# Antibody Fv variants against ribosomal protein bL21

The target was the large ribosomal subunit protein bL21 of Thermotoga maritima.

Target sequence: MLYAIVETAGRQYRVEEGKILYTEKQKDYSPGDEIVFDRVVFVRKDGEVLVGKPYVEGAKVVGKVLEHAKARKVKTVKYRPRKNSKVEKGHRQWYTAIKIEKIEL

Starting Fv, numbered sequentially along each chain: VH: QVQLVQSGAEVKKPGASVKVSCKASGYTFTVYTMHWVRQAPGQGLEWMGRIIPMPGVTKYAPRLQDRVTMTRDTSTSTVYMELSSLRSEDTAVYYCARDGLSKLAYWGQGTTVTVSS VL: DVVMTQSPLSLPVTLGQPASISCKSSQSLLGRTGENYLNWFQQRPGQSPRRLIYEASNRDSGVPDRFSGSGSGTDFTLKISRVEAEDVGVYYCMQDLQTPFTFGQGTRLEIK

Folding the sequences together gives this model.
Amino acid sequence: MLYAIVETAGRQYRVEEGKILYTEKQKDYSPGDEIVFDRVVFVRKDGEVLVGKPYVEGAKVVGKVLEHAKARKVKTVKYRPRKNSKVEKGHRQWYTAIKIEKIEL
Amino acid sequence: QVQLVQSGAEVKKPGASVKVSCKASGYTFTVYTMHWVRQAPGQGLEWMGRIIPMPGVTKYAPRLQDRVTMTRDTSTSTVYMELSSLRSEDTAVYYCARDGLSKLAYWGQGTTVTVSS
Amino acid sequence: DVVMTQSPLSLPVTLGQPASISCKSSQSLLGRTGENYLNWFQQRPGQSPRRLIYEASNRDSGVPDRFSGSGSGTDFTLKISRVEAEDVGVYYCMQDLQTPFTFGQGTRLEIK
């Protein structure tokens, strides 16, 4: 088993080669672009573990941007006991789908 | 173990539509792209399009884009391919195939669609 | 669209002898990080396609080491060092650099 934990924009994400990673919008990238995560805090490779201090030296995670998309609206149900009614409102957040191509050590 | 199990064979008349399903198991459905590929009798392989499961974003081969629709149901880990305005040339085996380290690493068993008058 | 051209289209081979299949693309499949966006598939009679090779030269798990892929850019080769009876089928190359992804016409391998 090979996976890493990367840090980008103050968040940590678990990544595995060949899997799609969903992050907050990577505004400087377009579909088809390569993206490199060089802040790798942790790597597990079979029986070996590399722990960053704060980052694993020489480690990189390479991905390819697939799409930028808005998440579906999240319905927020507001119950008003005195009025017995529902208030629905939507909130959407941009995200970026990235296929993880390679975890380099 | 990764499995892609497709719906059964279909016989359709020209002008009809067909919807083929592909149920995935053995992995996290949302983190891999699913593709559809077809093969007419005695012919090669033709890529039809793909769907990224979240939020279900599609891209289709230009030759088919006005007749093909791909959807998914994440609660059942199932993708669907619908082809409308069927012609005799659409007679083929239709495969779903999942990405791995690169494209089309795992394939379903195929679904035969026969279009005849 | 990227055109993929295979040769030969029909390949009769004696058991135990090597086989070689060529695949040429109408444009370079070499990516910015040095990977080639080229895959090889095998389709045995009556079966679904099975991926053998990805990124031009990487064997998938469970693929015998008598299969090897090579090449870069526009010219790629699949080799079988010693053909066995179970190798009968049609072999396809496919580019996955850009959509629509496209396959070669196929090479039918037969035992003569």

All structures and effects on binding were computed with a predictive model, and none was measured.

## Round 1: VH T30->F

VH T30 in CDR-H1, whose backbone hydrogen-bonded to target Y22, was replaced by phenylalanine. Predicted binding was sharply reduced, and the starting design remained the running best. The model could not place the variant reliably, so no contacts were available to explain the loss.

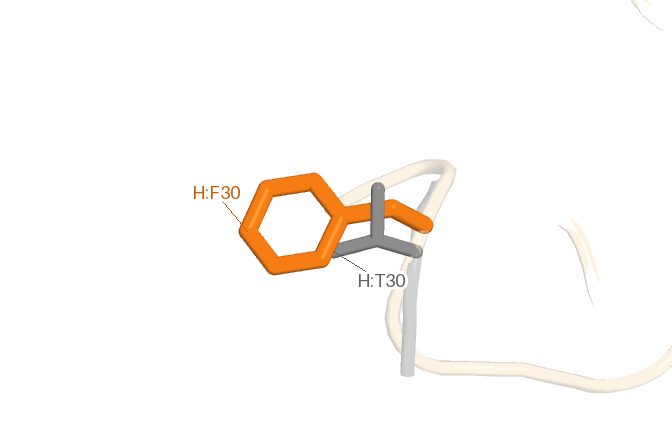
VH T30->F overlaid on the earlier pose, with the old side chain gray and the new one orange; target residues, blue elsewhere, were too distant to draw. Each close-up shows one of several predicted models, with close polar atoms joined by dashes; a bond that most other predictions lack is treated as absent in the text.

## Round 2: VH V31->D

Aspartate replaced VH V31, which lay against target K19 and shared a backbone hydrogen bond with target I20. The variant ranked higher and became the running best. VH D31 kept both interactions and added a salt bridge to K19, suggesting that an acid suited this lysine better than nonpolar contact alone.

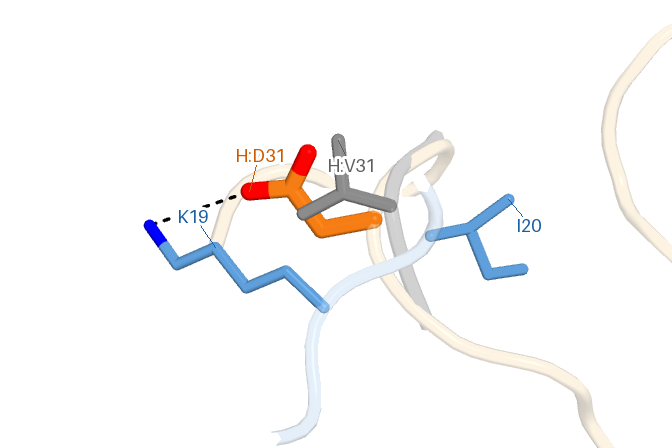
VH V31->D with target K19 and I20.

## Round 3: VL Y37->W

VL Y37 in CDR-L1, then hydrogen-bonded to target K64 and E101, was changed to tryptophan. Predicted binding was essentially unchanged, and tyrosine was retained. The indole lost those bonds and only grazed target E101, so the bonds probably contributed little net benefit.

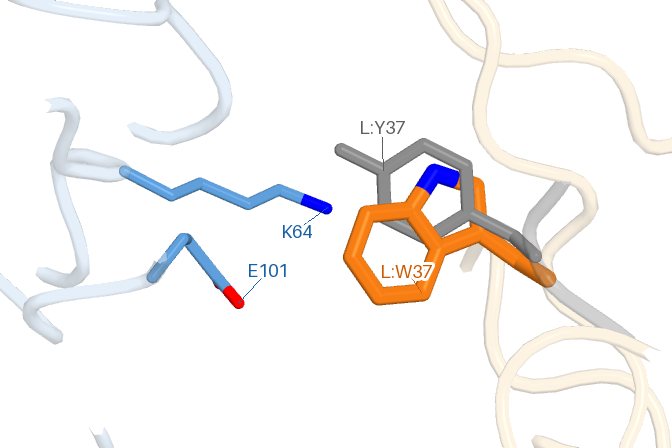
VL Y37->W with target K64 and E101.

## Round 4: VH P55->F

In CDR-H2, VH P55 rested on target A69 and Y95 and was exchanged for phenylalanine. This substitution was expected to enhance affinity and was carried forward. The ring kept those contacts and also reached target Y22, A71 and V74. Nearby, VH R50 and I52 gained contacts, although VH M54 lost its backbone hydrogen bond to target Y95. Fuller coverage of this aromatic and aliphatic patch probably accounted for the gain.

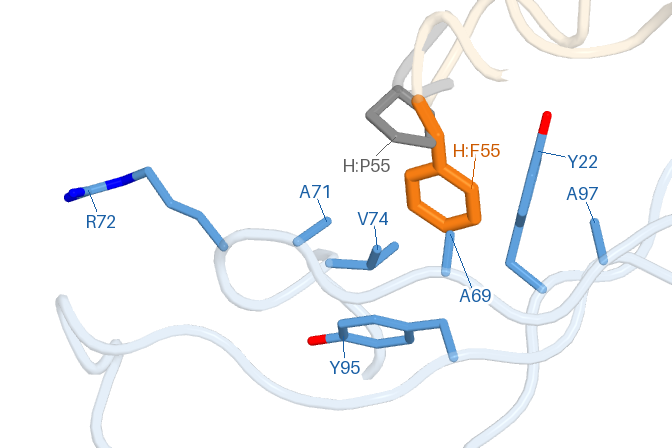
VH P55->F with target residues including Y22, A69, A71, V74 and Y95.

## Round 5: VH Y32->Q and VH T33->M

Glutamine replaced VH Y32, which lay against target G18 and K19, while methionine replaced VH T33, which skimmed target I20 and L66. The pair ranked about level with the running best and was not kept. VH Q32 hydrogen-bonded to target K99 and the G18 backbone, and VH M33 pressed against target L66, but the salt bridge from VH D99 to target K99 disappeared. Gains and losses may have cancelled, though neither substitution was tested alone.

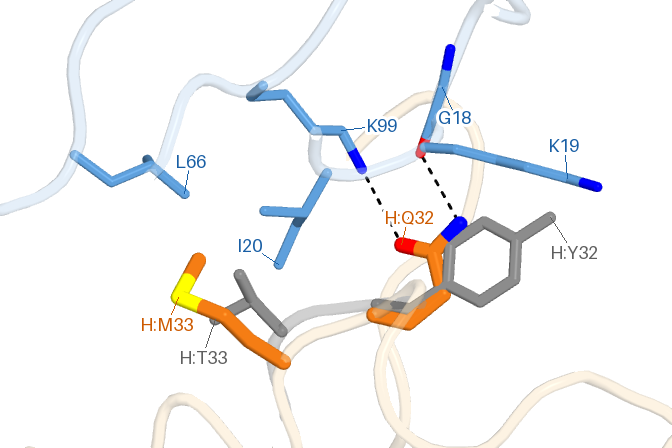
VH Y32->Q and T33->M with target G18, K19, I20, L66 and K99.

## Round 6: VH G100->Y

VH G100 in CDR-H3, in marginal contact with target G18 and K99, became tyrosine. By the model, this variant was far less likely to bind, and it was set aside. The tyrosine found no stable partner, the pose shifted, and VH R50, D99 and K103 lost contacts. The loop probably had no room for a large ring here, or needed the backbone freedom of glycine.

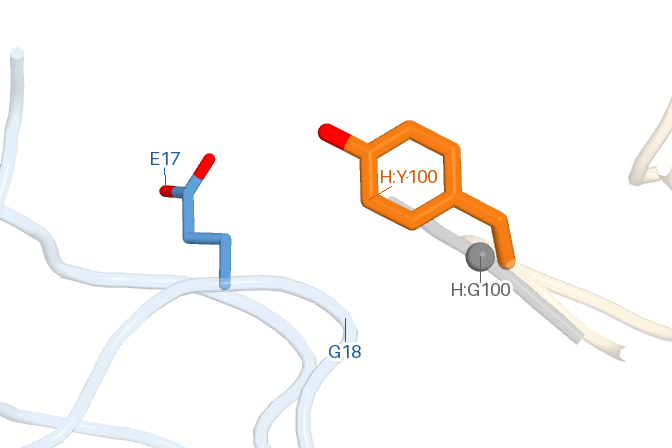
VH G100->Y with target E17 and G18.

## Round 7: VH D99->W

Tryptophan took the place of VH D99, which lay against target K99 and formed a salt bridge with it. The design ranked far lower, so aspartate stayed. VH W99 made no persistent target contact, the Fv moved, and VH L101 lost contact with target E17. Both the missing charge and the added bulk could have contributed.

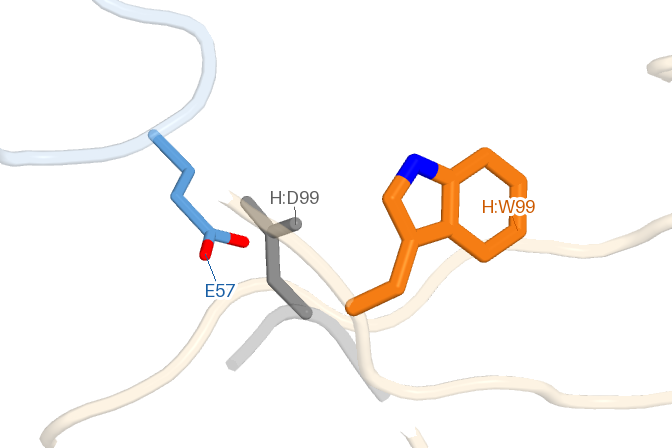
VH D99->W, with the earlier binder overlaid on the new pose and target E57 drawn.

## Round 8: VH R50->Y

VH R50 in CDR-H2 formed a salt bridge with target E67 and a hydrogen bond to the target L66 backbone before its substitution by tyrosine. The result was expected to be a weaker binder and was dropped. VH Y50 merely brushed L66. A neutral, rigid ring apparently could not replace the charge and reach of arginine beside E67.

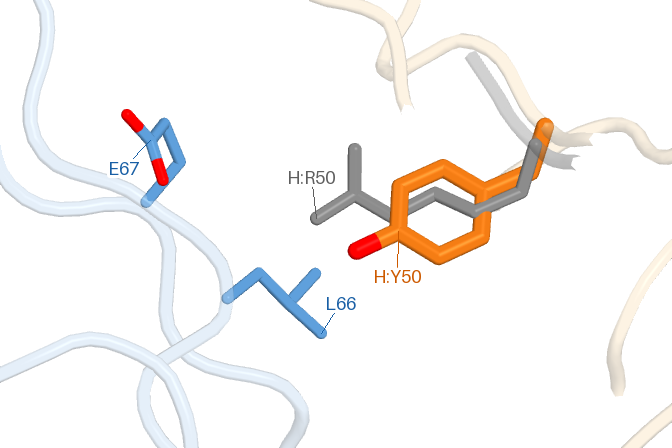
VH R50->Y with target L66 and E67.

## Round 9: VH M54->P

Proline was introduced at VH M54, which contacted target Y22 and V74. Predicted binding fell steeply, and methionine was kept. VH P54 still met Y22 but no longer reached V74. That small difference hardly explained so large a drop; proline may also have strained the CDR-H2 backbone.

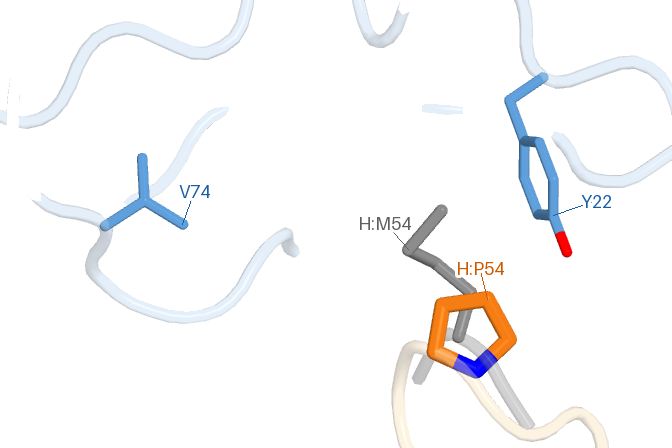
VH M54->P with target Y22 and V74.

## Round 10: VH T33->N

VH T33, at the fringe of target I20 and L66, was changed to asparagine. Predicted binding stayed about the same, leaving the running best in place. VH N33 touched the same residues just as lightly. Together with round 5, this suggested a tolerant position.

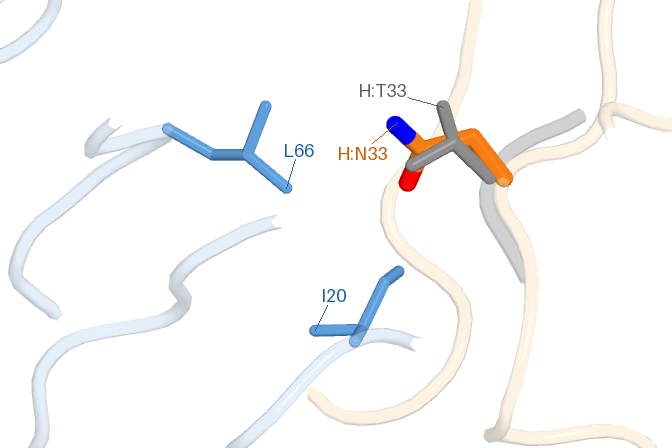
VH T33->N with target I20 and L66.

## Round 11: VH D99->E

VH D99, the salt-bridge partner of target K99, was lengthened to glutamate. The substitution was expected to reduce affinity and was not adopted. The bridge survived, but contacts elsewhere rearranged: VH R50 lost its bond to the target L66 backbone and VH K103 its bridge to target E101, while VL R32 gained a bridge to target E34. Charge alone seemed insufficient, and, as in round 7, a larger side chain may have fitted poorly.

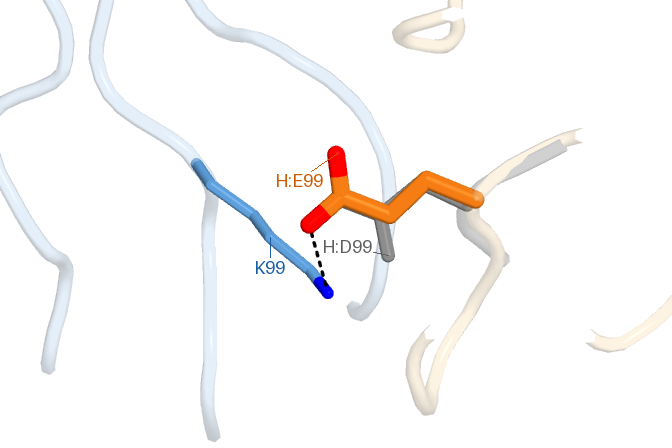
VH D99->E with target K99.

## Round 12: VH I52->A

VH I52, nestled against target L66, E67 and A97, was shortened to alanine. The variant ranked far below the running best and was discarded. VH A52 made only faint contact with target I20 and Y22, and VH R50 lost its salt bridge to target E67. Isoleucine probably both filled a nonpolar space and supported the neighboring charge pair.

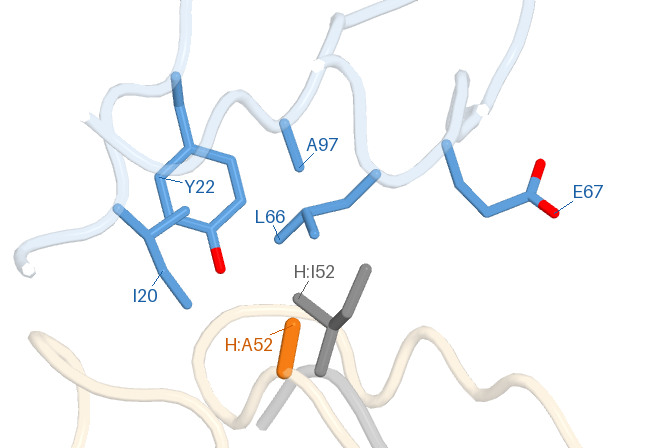
VH I52->A with target I20, Y22, L66, E67 and A97.

## Round 13: VH F55->P and VH V57->T

VH F55, which covered target Y22, A69, A71, V74 and Y95, reverted to proline, and VH V57, which leaned on target E67, became threonine. The model rated this design less likely to bind, and neither substitution was kept. Proline reached only A69 and Y95. VH T57 hydrogen-bonded to E67, but VH R50 lost its bridge to that residue. Round 4 pointed to the missing ring as a likely cause, while the effect of threonine was not isolated.

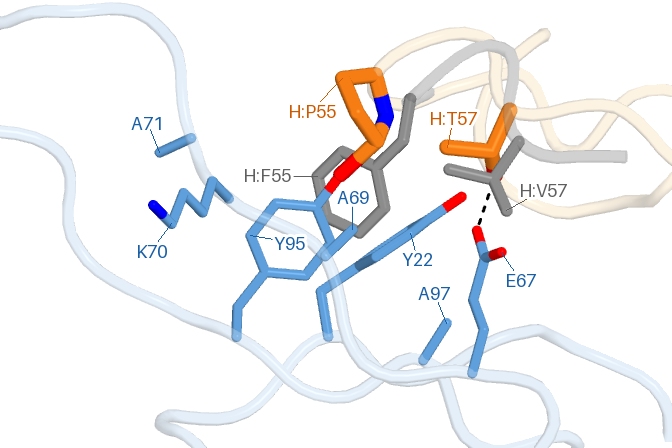
VH F55->P and V57->T with target residues including Y22, E67, A69, A71 and Y95.

## Round 14: VH K103->S

Serine replaced VH K103 in CDR-H3, which formed a salt bridge with target E101 but also sat near the like-charged target K99. Predicted binding was greatly improved, making this the running best. VH S103 only grazed K99, and VL Y37 gained contact with E101. Relief of repulsion between the lysines probably outweighed the lost bridge.

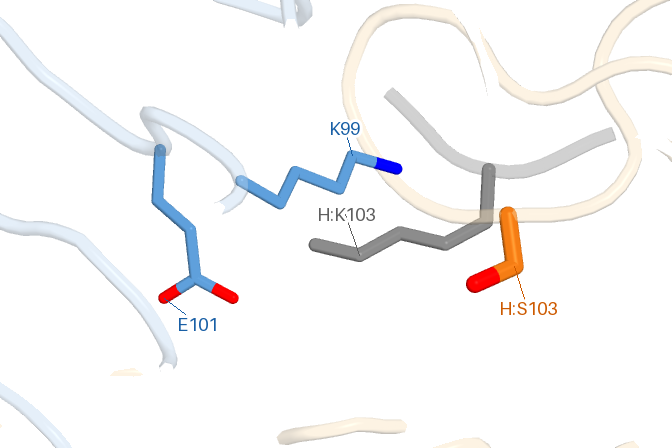
VH K103->S with target K99 and E101.

## Round 15: VH K59->R and VL E35->I

VH K59, which scarcely reached target E67, became arginine, and VL E35, close to the like-charged target E104, became isoleucine. The variant was expected to be a stronger binder, and both substitutions were kept. VH R59 formed a salt bridge with E67, and VL I35 settled against target E101. The new bridge, the removal of repulsion or the added packing could each have helped, but their shares could not be separated.

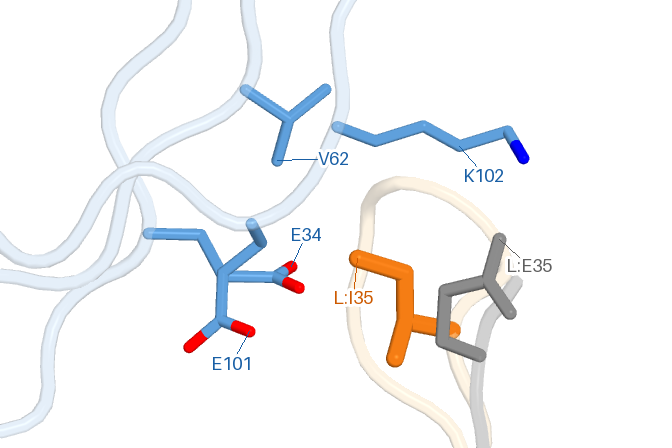
VL E35->I with target E34, V62, E101 and K102.

## Overall best design

The round 15 design was the overall best and ranked far above the start. It carried VH V31->D, P55->F, K59->R and K103->S, together with VL E35->I.

Final sequence: VH: QVQLVQSGAEVKKPGASVKVSCKASGYTFTDYTMHWVRQAPGQGLEWMGRIIPMFGVTRYAPRLQDRVTMTRDTSTSTVYMELSSLRSEDTAVYYCARDGLSSLAYWGQGTTVTVSS VL: DVVMTQSPLSLPVTLGQPASISCKSSQSLLGRTGINYLNWFQQRPGQSPRRLIYEASNRDSGVPDRFSGSGSGTDFTLKISRVEAEDVGVYYCMQDLQTPFTFGQGTRLEIK

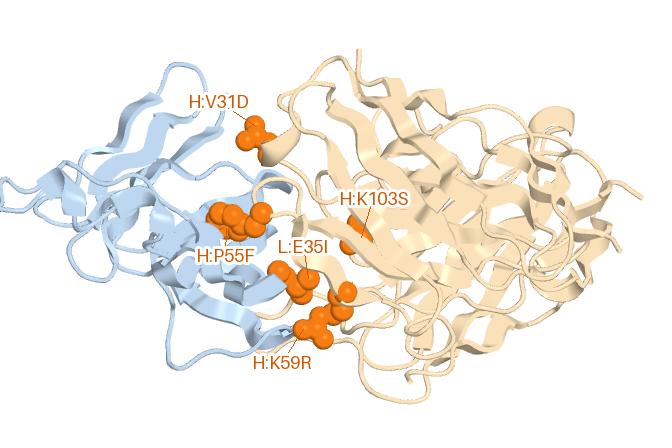
The final complex, with the target pale blue, the binder pale orange and side chains that differ from the start as orange spheres.

## What the predictions favored

Against bL21, the predictions favored substantial nonpolar side chains in CDR-H2: isoleucine at VH 52 against target L66 and A97, methionine at VH 54 beside target Y22, and an aromatic ring at VH 55 over target Y22, A69, A71 and Y95.

Around this patch they favored complementary charges, with aspartate at VH 31 for target K19, aspartate rather than glutamate at VH 99 for target K99, and arginine at VH 50 for target E67. A small neutral residue was preferred to lysine at VH 103. Arginine at VH 59 and isoleucine at VL 35 were supported only as a pair, while VH 33 and VL 37 tolerated the substitutions tried.

The features to avoid, by the model, were large aromatics at VH 30, 99 and 100, proline at VH 54, a truncated side chain at VH 52, and positive charge beside target K99.